Side-chain preferences of a nanobody against a SAM-dependent chlorinase/fluorinase

The starting design was a 120-residue nanobody, modelled with all three complementarity-determining regions (CDRs) against helices and loops of a SAM-dependent chlorinase/fluorinase from Candidatus Verstraetearchaeota. All structures and binding effects described here were computed, not measured.

Target sequence: MIVTLTTDFGGHYVGIMKGVIKRIAPTAEVIDLGTDVQPFDVKGGAFVLYSSYKYFPLGTVHVAVVDPGVGSERRAIAVRSRNYYFVGPDNGVLIPAAREDGVVEMREISNRELFLEDISSTFHGRDIFSPVAAFLANGGEFEKVGGKVEIVKDLEFFREVSEGRAEGEVLFVDRFGNLVTSLIEGDLAEKECVIEFEGKRLRARHARTYSEGREGEILIIKGSSGHYEISVREGSAKEVTGLGVGRRFAVLDP

Starting design: QVQLVESGGGMVQPGGSLRLSCAASGFTFDIYRMSWVRRAPGKGPEWVSDIYAYDGLTYYADSVKGRFTISRDNAKNTLYLQMNSLKPEDTALYYCVKYNDYSLNRSSSWGQGTQVTVSS

Folding the sequences together gives this model.
């Protein structure tokens, strides 16, 4: 059985999570998904999971630990969807993926028998999410993770499209400074356009590849995820625009 | 409180068979790795076999591989050891052991054991 990890941290902390999973479920294969998630970036983590989860075998346990509220009153939750399990904080990080797959049941992770014996206030990924993920990957009954919950914190990708105007938000900033947006194929006309944000207007060009623009030109490209990206030829769209995750913008016809 | 009660031991001739049982209570049986450990006269404990939760992954000591079979029934909270082709060197007190892989100290809980004696 596969367990995936989407985290806003790396290094030995991820290795420790893998170790905990393997102690409990020695046949589980643990795969890293989120190497580009920025610290505290819940929406970016949600996008990584949302764009990736369906490529894994049925019954995969997807763990997401982007958890600025660790040690607070936020709940730990598990979601059983049509094809998968999702494990993480109740902060919306799991929800775009789980909703797309079809939520069947949600539970608060409250059965302390499934936790590591000593729990820190700062690393629930090691102490709670890893052992619960291992339990599920090991064929454990979903109902044993804790009490049923009907309402969890929601997270939606902002997108409003009308004739001549498509409004979206930045979902993820990649390591090259490209801005992955909530806008998808069909939202934009394939022509020159204007990107409007925070009182600014910038000309942009639709392109099929990064090489189609002139140096420094702002490009709109449909990425492999099916989401449009704002890019700069031989540059950083993040640096040029100052936009980051959660910031809104509009794309207008000229 | 954890309780592990072994049964099914006894005297048997070489080449015979026995089936040990361990009734478990006082904890959530189906999330823990379970083991059989034996103690021969004048010797320290010897690991015999492990069985993991749910997927039933099993491991055996070389001295019993092919002759002994560990199994569990999670619905009945019971661990089993089927022992075939018994040899005099299998004479020991057999313990049911619960291991806690959720603890960094790898704590364990032991039953009181059931005696197996293989002699003509």
């Amino acid at each position: 059985m596969i367990v995936t990890l989407t985290t806003d941290f790396g290094g030995h902390y991820v290795g420790i999570m893998k170790g905990v999973i393997k102690r409990i479920a020695p046949t589980a294969e643990v795969i890293d998904l989120g190497t580009d998630v920025q610290p505290f970036d819940v929406k970016g983590g949600a996008f990584v999971l949302y764009s990736s989860y369906k490529y894994f075998p049925l019954g995969t346990v997807h763990v997401a630990v982007v958890d600025p509220g660790v040690g607070s009153e936020r709940r730990a939750i598990a979601v059983r969807s049509r094809n998968y399990y999702f494990v993480g904080p109740d902060n919306g990080v799991l929800i775009p993926a789980a909703r797309e797959d079809g939520v069947v049941e949600m539970r608060e992770i409250s059965n302390r028998e499934l936790f590591l014996e000593d729990i820190s206030s700062t690393f629930h990924g090691r102490d709670i999410f890893s052992p619960v993920a291992a339990f599920l990957a090991n064929g454990g009954e979903f109902e044993k993770v804790g009490g049923k919950v009907e309402i969890v914190k929601d997270l939606e990708f902002f997108r409003e499209v009308s004739e001549g105007r498509a409004e979206g938000e930045v979902l993820f900033v990649d390591r090259f400074g490209n801005l992955v947006t909530s806008l998808i194929e069909g939202d934009l006309a394939e022509k020159e356009c204007v990107i409007e944000f925070e009182g600014k207007r910038l000309r942009a060009r639709h392109a099929r590849t990064y090489s189609e623009g002139r140096e420094g030109e702002i490009l709109i490209i449909k990425g492999s995820s099916g989401h449009y990206e704002i890019s700069v030829r031989e540059g950083s769209a993040k640096e040029v625009t100052g936009l980051g995750v959660g910031r809104r913008f509009a794309v207008l016809d000229p | 409180q954890v309780q592990l009660v072994e049964s099914g031991g006894g005297m048997v001739q070489p080449g015979g068979s026995l089936r040990l049982s361990c009734a478990a209570s006082g904890f959530t049986f189906d999330i823990y790795r379970m083991s059989w450990v034996r103690r021969a006269p004048g010797k320290g404990p010897e690991w015999v076999s492990d069985i993991y939760a749910y997927d039933g992954l099993t491991y055996y000591a070389d001295s019993v591989k092919g002759r002994f079979t560990i199994s569990r029934d999670n619905a009945k909270n019971t661990l089993y050891l089927q022992m075939n082709s018994l040899k005099p060197e299998d004479t020991a007190l057999y313990y049911c052991v619960k291991y806690n892989d959720y603890s960094l100290n790898r704590s364990s809980s032991w039953g009181q054991g059931t005696q197996v004696t293989v002699s003509s």

With each chain numbered sequentially, CDR1 placed Ile31 against target Glu113, Leu114 and Phe135. CDR2 covered target Pro26, Thr27 and the stretch around Asn138, while CDR3 set Tyr102 against target Ile24, Leu114 and Pro131. Each mutant was built on, and compared with, the best design so far, termed the template.

The first mutant changed Leu57 to Ser in CDR2 and Arg106 to Asn in CDR3. The leucine had rested on target Thr27, and the arginine lay near the like-charged target Arg23. Due to these changes, the predicted interaction was undermined. No reliable pose emerged, but lost packing may have outweighed any relief of repulsion.

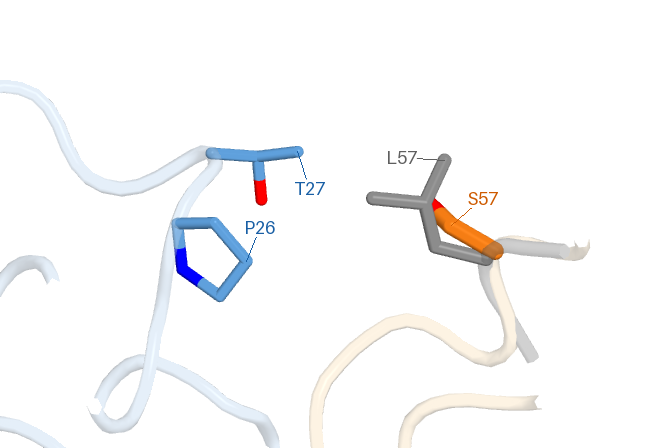
Leu57 to Ser overlaid on the template pose near target Pro26 and Thr27, with the old side chain gray, the new orange and target residues blue. Only one of the repeated predictions is pictured each time, with dashes for its possible hydrogen bonds; the description keeps to bonds found in a majority of the models.

In CDR3, Ser107, which had no steady target contact, was changed to Lys. Once lysine was introduced, the nanobody became a weaker predicted binder. It could not be placed confidently, and the contacts offered no explanation.

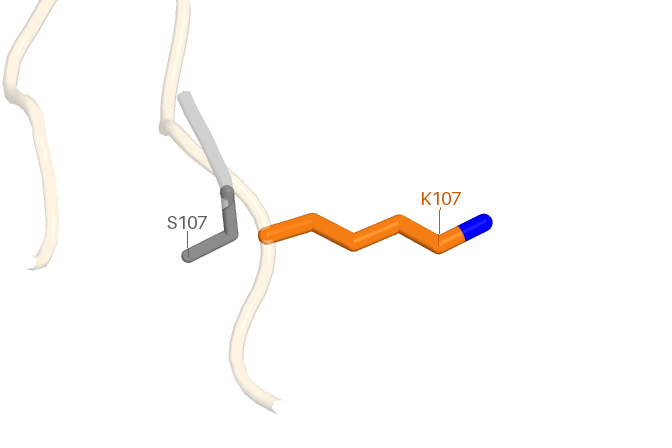
Ser107 to Lys, with no target residue near enough to draw.

Asp30 to Ser, Asp55 to Asn and Arg106 to Gly altered, respectively, a salt bridge to target Lys144, a hydrogen bond to target Thr27 and the charge near target Arg23. Put simply, the changes made the modelled binder stick less tightly. Its pose was uncertain; losing the salt bridge was one possible cause.

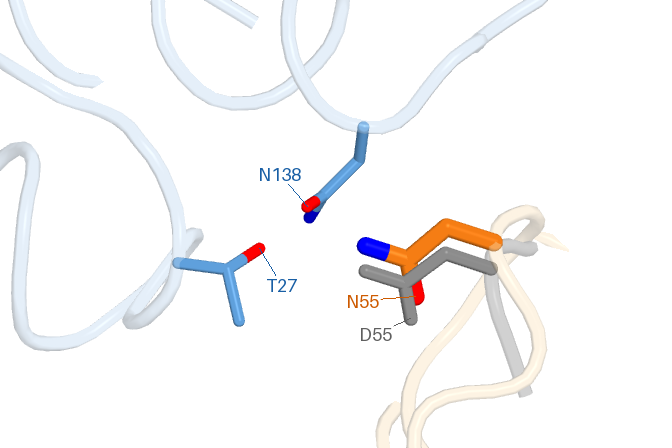
Asp55 to Asn near target Thr27 and Asn138.

Tyr54 in CDR2 lay against target Phe135, Asn138, Gly139 and Gly140. Changing Tyr54 to His was expected to leave affinity roughly intact, and the template was retained. Histidine packed against only the two glycines, suggesting that a smaller ring could suffice.

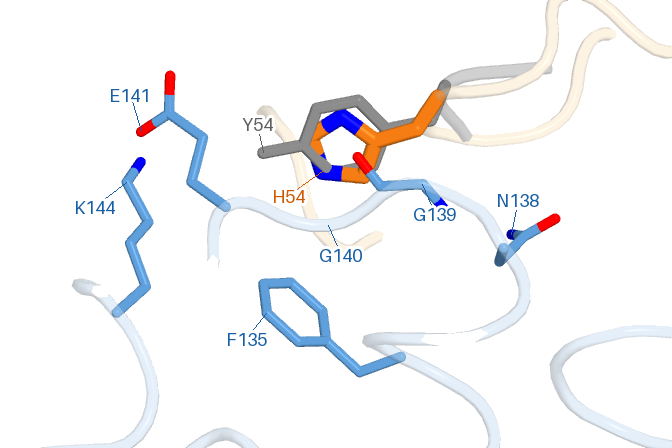
Tyr54 to His near target Phe135, Asn138, Gly139 and Gly140.

Binder Ile31 touched target Glu113, Leu114 and Phe135, whereas Leu104 in CDR3 only grazed target Arg23. It was Ile31 to Met with Leu104 to Glu that was evaluated, and the result was a looser predicted binder than the template. Without a dependable pose, the effects of the flexible methionine and the added charge remained unclear.

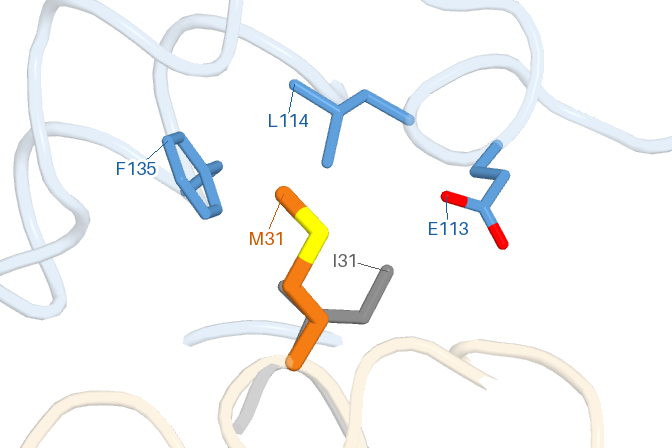
Ile31 to Met overlaid on the template pose near target Glu113, Leu114 and Phe135.

Leu57 to Val shortened the side chain resting on target Thr27. What this produced was tighter predicted binding, and the mutant became the template. Valine kept the same contact, so the cause was not evident, although a compact nonpolar residue may have fitted better.

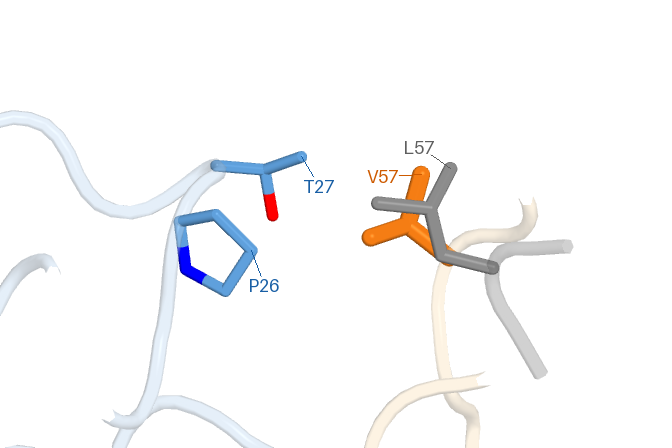
Leu57 to Val near target Pro26 and Thr27.

Ile31 to His was paired with Asn100 to Trp. The isoleucine lay on the target's Leu114 and Phe135 patch, and the CDR3 asparagine hydrogen-bonded to target Glu117 in this template. Due to the pair, the computed interaction was severely undermined. No clear pose remained; a polar ring on a hydrophobic patch, or bulk replacing a hydrogen bond, could have been responsible.

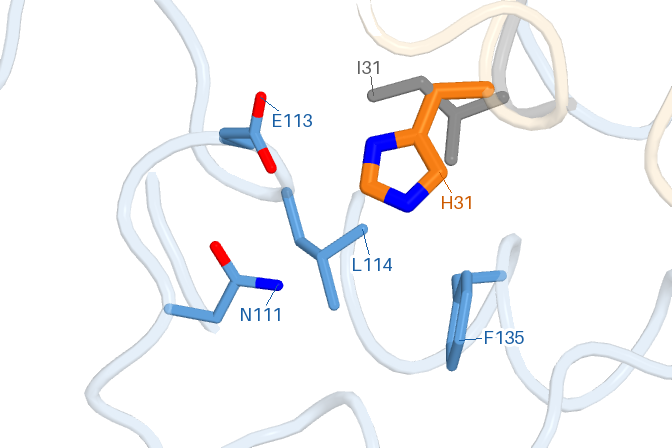
Ile31 to His overlaid on the template pose near target Asn111, Glu113, Leu114 and Phe135.

The next mutant combined Tyr52 to Gln with Tyr102 to Glu. Tyr52 in CDR2 touched target Pro26, while Tyr102 contacted target Ile24, Leu114 and Pro131 and made a backbone hydrogen bond with target Glu117. Once both changes were introduced, the nanobody became a far weaker predicted binder. Its placement was unresolved, plausibly because two packing rings were lost and a carboxylate faced nonpolar residues beside target Glu117.

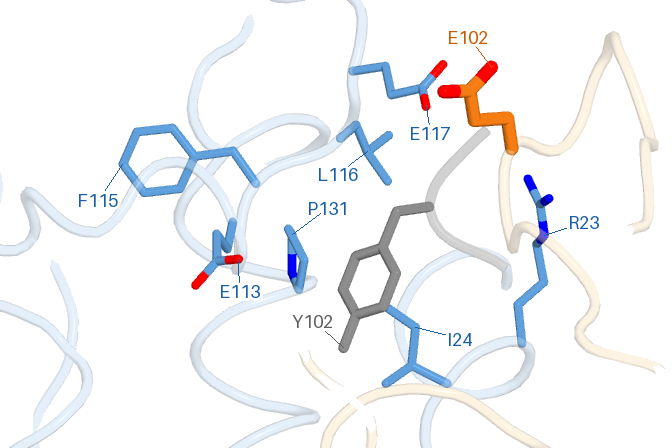
Tyr102 to Glu overlaid on the template pose near target Ile24, Glu117 and Pro131.

Asp55 to Asn and Tyr102 to Arg followed. The aspartate now only brushed target Asn138, and the tyrosine still occupied the site at target Ile24 and Leu114. Put simply, these changes made the modelled binder stick more tightly, and both entered the template. Asn55 packed against target Asn138 and formed hydrogen bonds with it, including one between backbones. Arg102 lay along target Ile24, Leu114, Phe115 and Leu116, hydrogen-bonded to the Leu114 backbone and kept the backbone bond to Glu117, although binder Ser103 lost its packing on that glutamate. Arginine probably suited the site by combining an aliphatic stem with a hydrogen-bonding tip, but neither change was isolated.

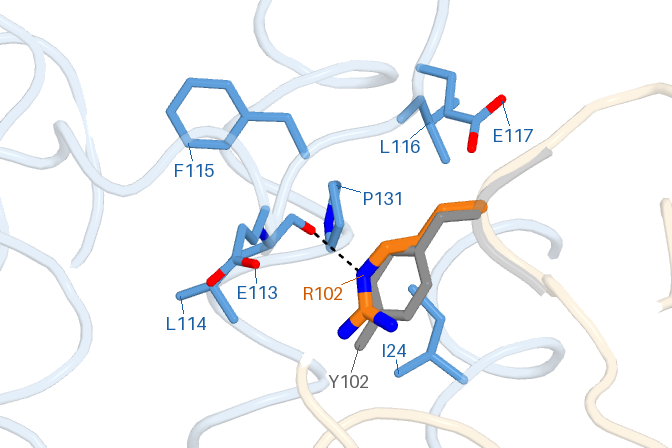
Tyr102 to Arg near target Ile24, Leu114, Phe115, Leu116 and Glu117.

Tyr59 in CDR2 skimmed target Pro26 and Thr27, while binder Arg102 followed the target from Leu114 to Glu117. Changing Tyr59 to Ile and Arg102 to Thr was expected to lower affinity sharply. No trustworthy pose was obtained, and threonine may have been too short to replace the arginine contacts.

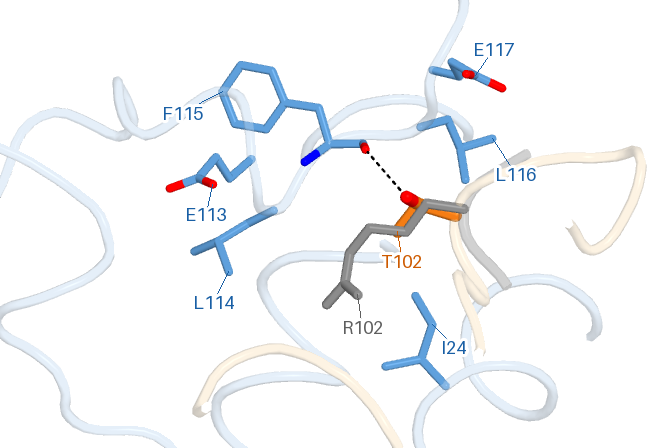
Arg102 to Thr near target Ile24, Leu114 and Glu117.

Ile31 to Phe, Arg102 to Trp and Arg106 to Gly replaced two residues touching target Leu114 and the charge near target Arg23. When this trio was evaluated, the result was a far looser predicted binder than the template. The pose was indeterminate, and this mutant alone could not apportion the loss.

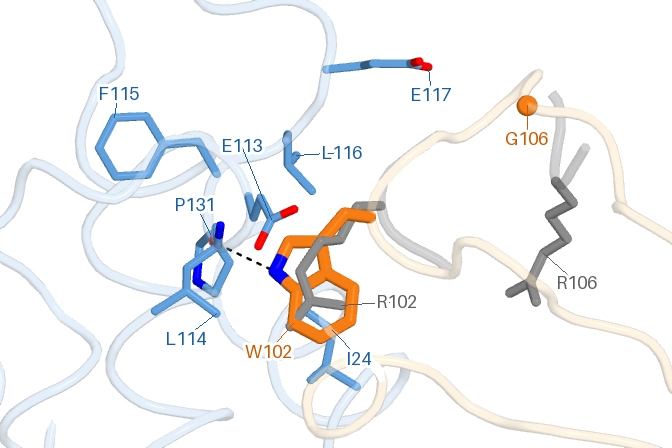
Arg102 to Trp and Arg106 to Gly, with target Ile24, Leu114, Glu117 and Pro131.

Ala53 to His enlarged a CDR2 residue that scarcely reached target Asn138. What it produced was weaker predicted binding. Histidine both packed against and hydrogen-bonded to that asparagine, so the contacts did not explain the loss.

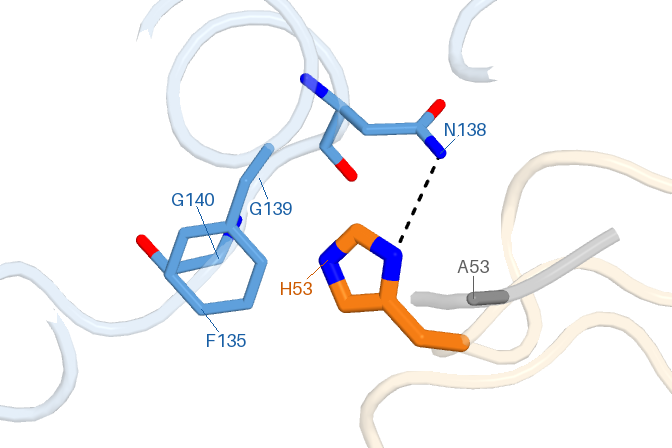
Ala53 to His near target Phe135 and Asn138.

Another mutant joined Ile31 to Phe, Val57 to Pro and Ser107 to Lys. The isoleucine touched target Glu113, Leu114 and Phe135, the valine touched target Thr27, and the serine had no stable partner. Due to these changes, the predicted interaction was reinforced, and all three were carried forward. Phe31 additionally reached target Asn111 and Lys144, Pro57 covered target Pro26 as well as Thr27, and Lys107 packed against target Glu117 in a salt bridge. Elsewhere, binder Tyr32 gained packing and a hydrogen bond with target Glu113, and binder Tyr59 settled on target Pro26, while binder Asn55 kept only its backbone bond to target Asn138. Broader packing and charge pairing may both have helped. Since Phe31 and Lys107 had each appeared in a poorer mutant, their value probably depended on the surrounding sequence.

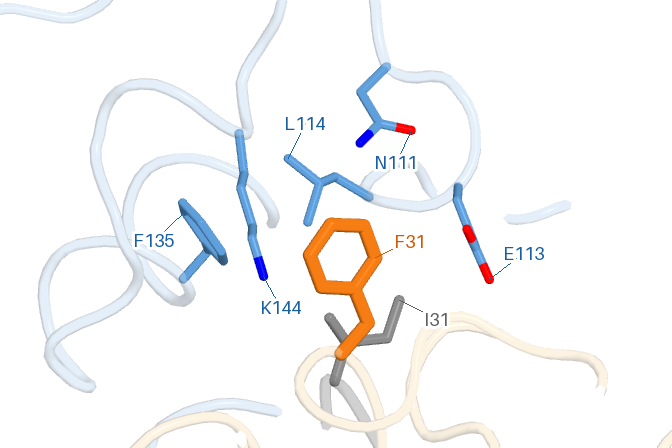
Ile31 to Phe near target Asn111, Glu113, Leu114, Phe135 and Lys144.

Phe31 to Asp and Asn55 to Asp replaced the ring on target Leu114 and Phe135 and the backbone partner of target Asn138. Once the aspartates were introduced, the nanobody became a much weaker predicted binder. It had no well-defined pose, perhaps because a negative charge was ill suited to a hydrophobic patch bordered by target Glu113.

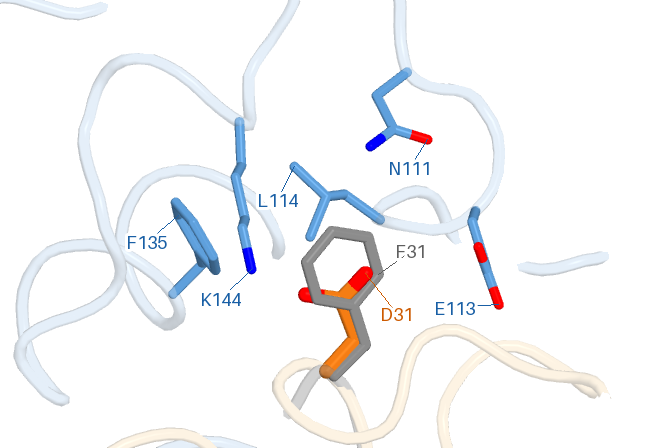
Phe31 to Asp overlaid on the template pose near target Glu113, Leu114 and Phe135.

Arg102 to Trp was then made alone, at the contact with target Ile24 and Leu114 through Glu117. Put simply, it made the modelled binder stick far less tightly. No confident placement was found. Because tyrosine had been accommodated here, the likelier obstacle was the bulk of the indole rather than aromaticity itself.

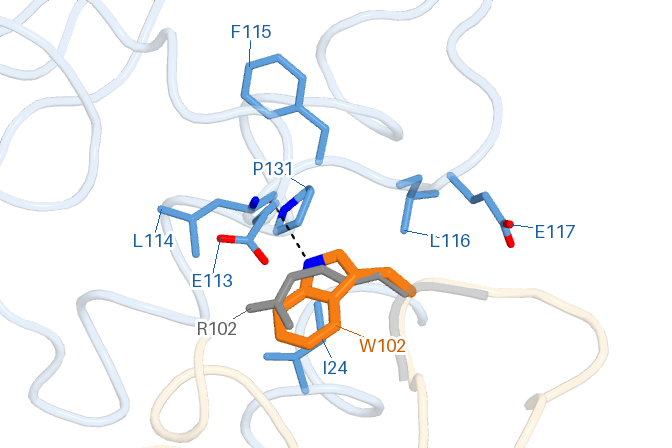
Arg102 to Trp near target Ile24, Leu114, Glu117 and Pro131.

Gly56 in CDR2 made only marginal contact with target Asn138. Changing Gly56 to Leu was expected to lower affinity. Leu56 gained a backbone hydrogen bond to that asparagine, but binder Asn55 lost its own and binder Tyr59 no longer packed against target Pro26, suggesting that glycine had supported the loop's shape.

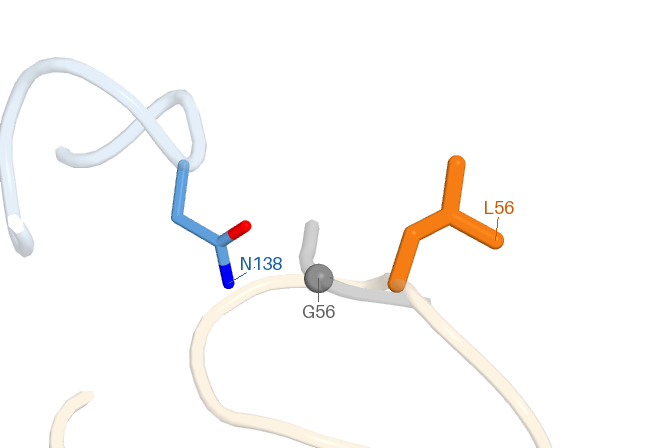
Gly56 to Leu near target Asn138.

Tyr32 in CDR1 packed against and hydrogen-bonded to target Glu113, and binder Tyr54 lay on target Phe135, Asn138 and Gly140. It was Tyr32 to Lys with Tyr54 to Gly that was evaluated, and the result was a looser predicted binder than the template. Both new residues hardly reached those partners, and binder Lys107 lost its packing and salt bridge with target Glu117. A complementary charge apparently did not compensate for two missing rings.

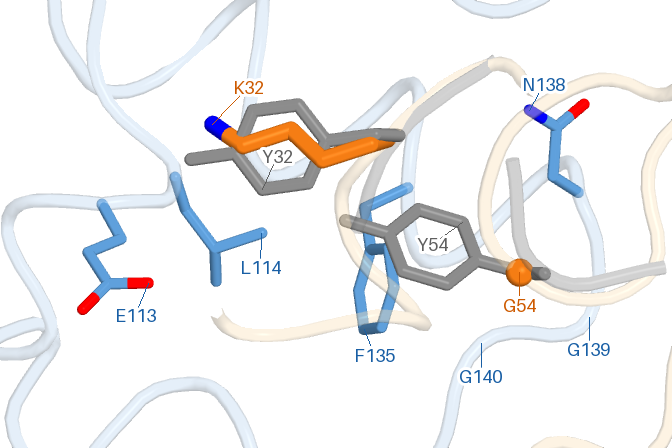
Tyr54 to Gly and Tyr32 to Lys, with target Glu113, Phe135, Asn138 and Gly140.

The best design overall carried Ile31 to Phe, Asp55 to Asn, Leu57 to Pro, Tyr102 to Arg and Ser107 to Lys. It was predicted to bind far better than the starting design, with moderate confidence in its interface.

Final design: QVQLVESGGGMVQPGGSLRLSCAASGFTFDFYRMSWVRRAPGKGPEWVSDIYAYNGPTYYADSVKGRFTISRDNAKNTLYLQMNSLKPEDTALYYCVKYNDRSLNRKSSWGQGTQVTVSS

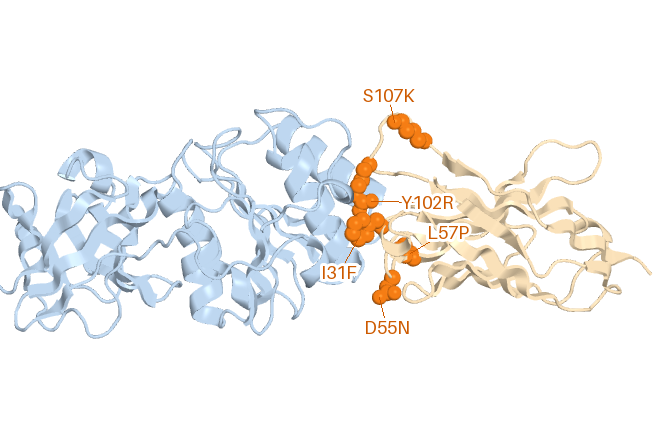
The final complex, with the target pale blue, the binder pale orange and side chains differing from the start as orange spheres.

Overall, the predictions favored an interface carried by a hydrophobic residue at binder position 31, Phe in the best design, on target Leu114 and Phe135, and by Arg102 stretched along target Leu114 to Glu117. In CDR2 they favored a ring at 54, small residues at 53 and 56, and compact Val or Pro at 57. Binder Tyr32, Tyr52 and Asn55, and the salt bridges from Asp30 and Lys107, belonged to the preferred combination, although their separate benefits were not established. The predictions disfavored Trp at 102 most clearly and, within combined changes, Glu or Thr there, polar residues at 31 and the removal of interfacial rings.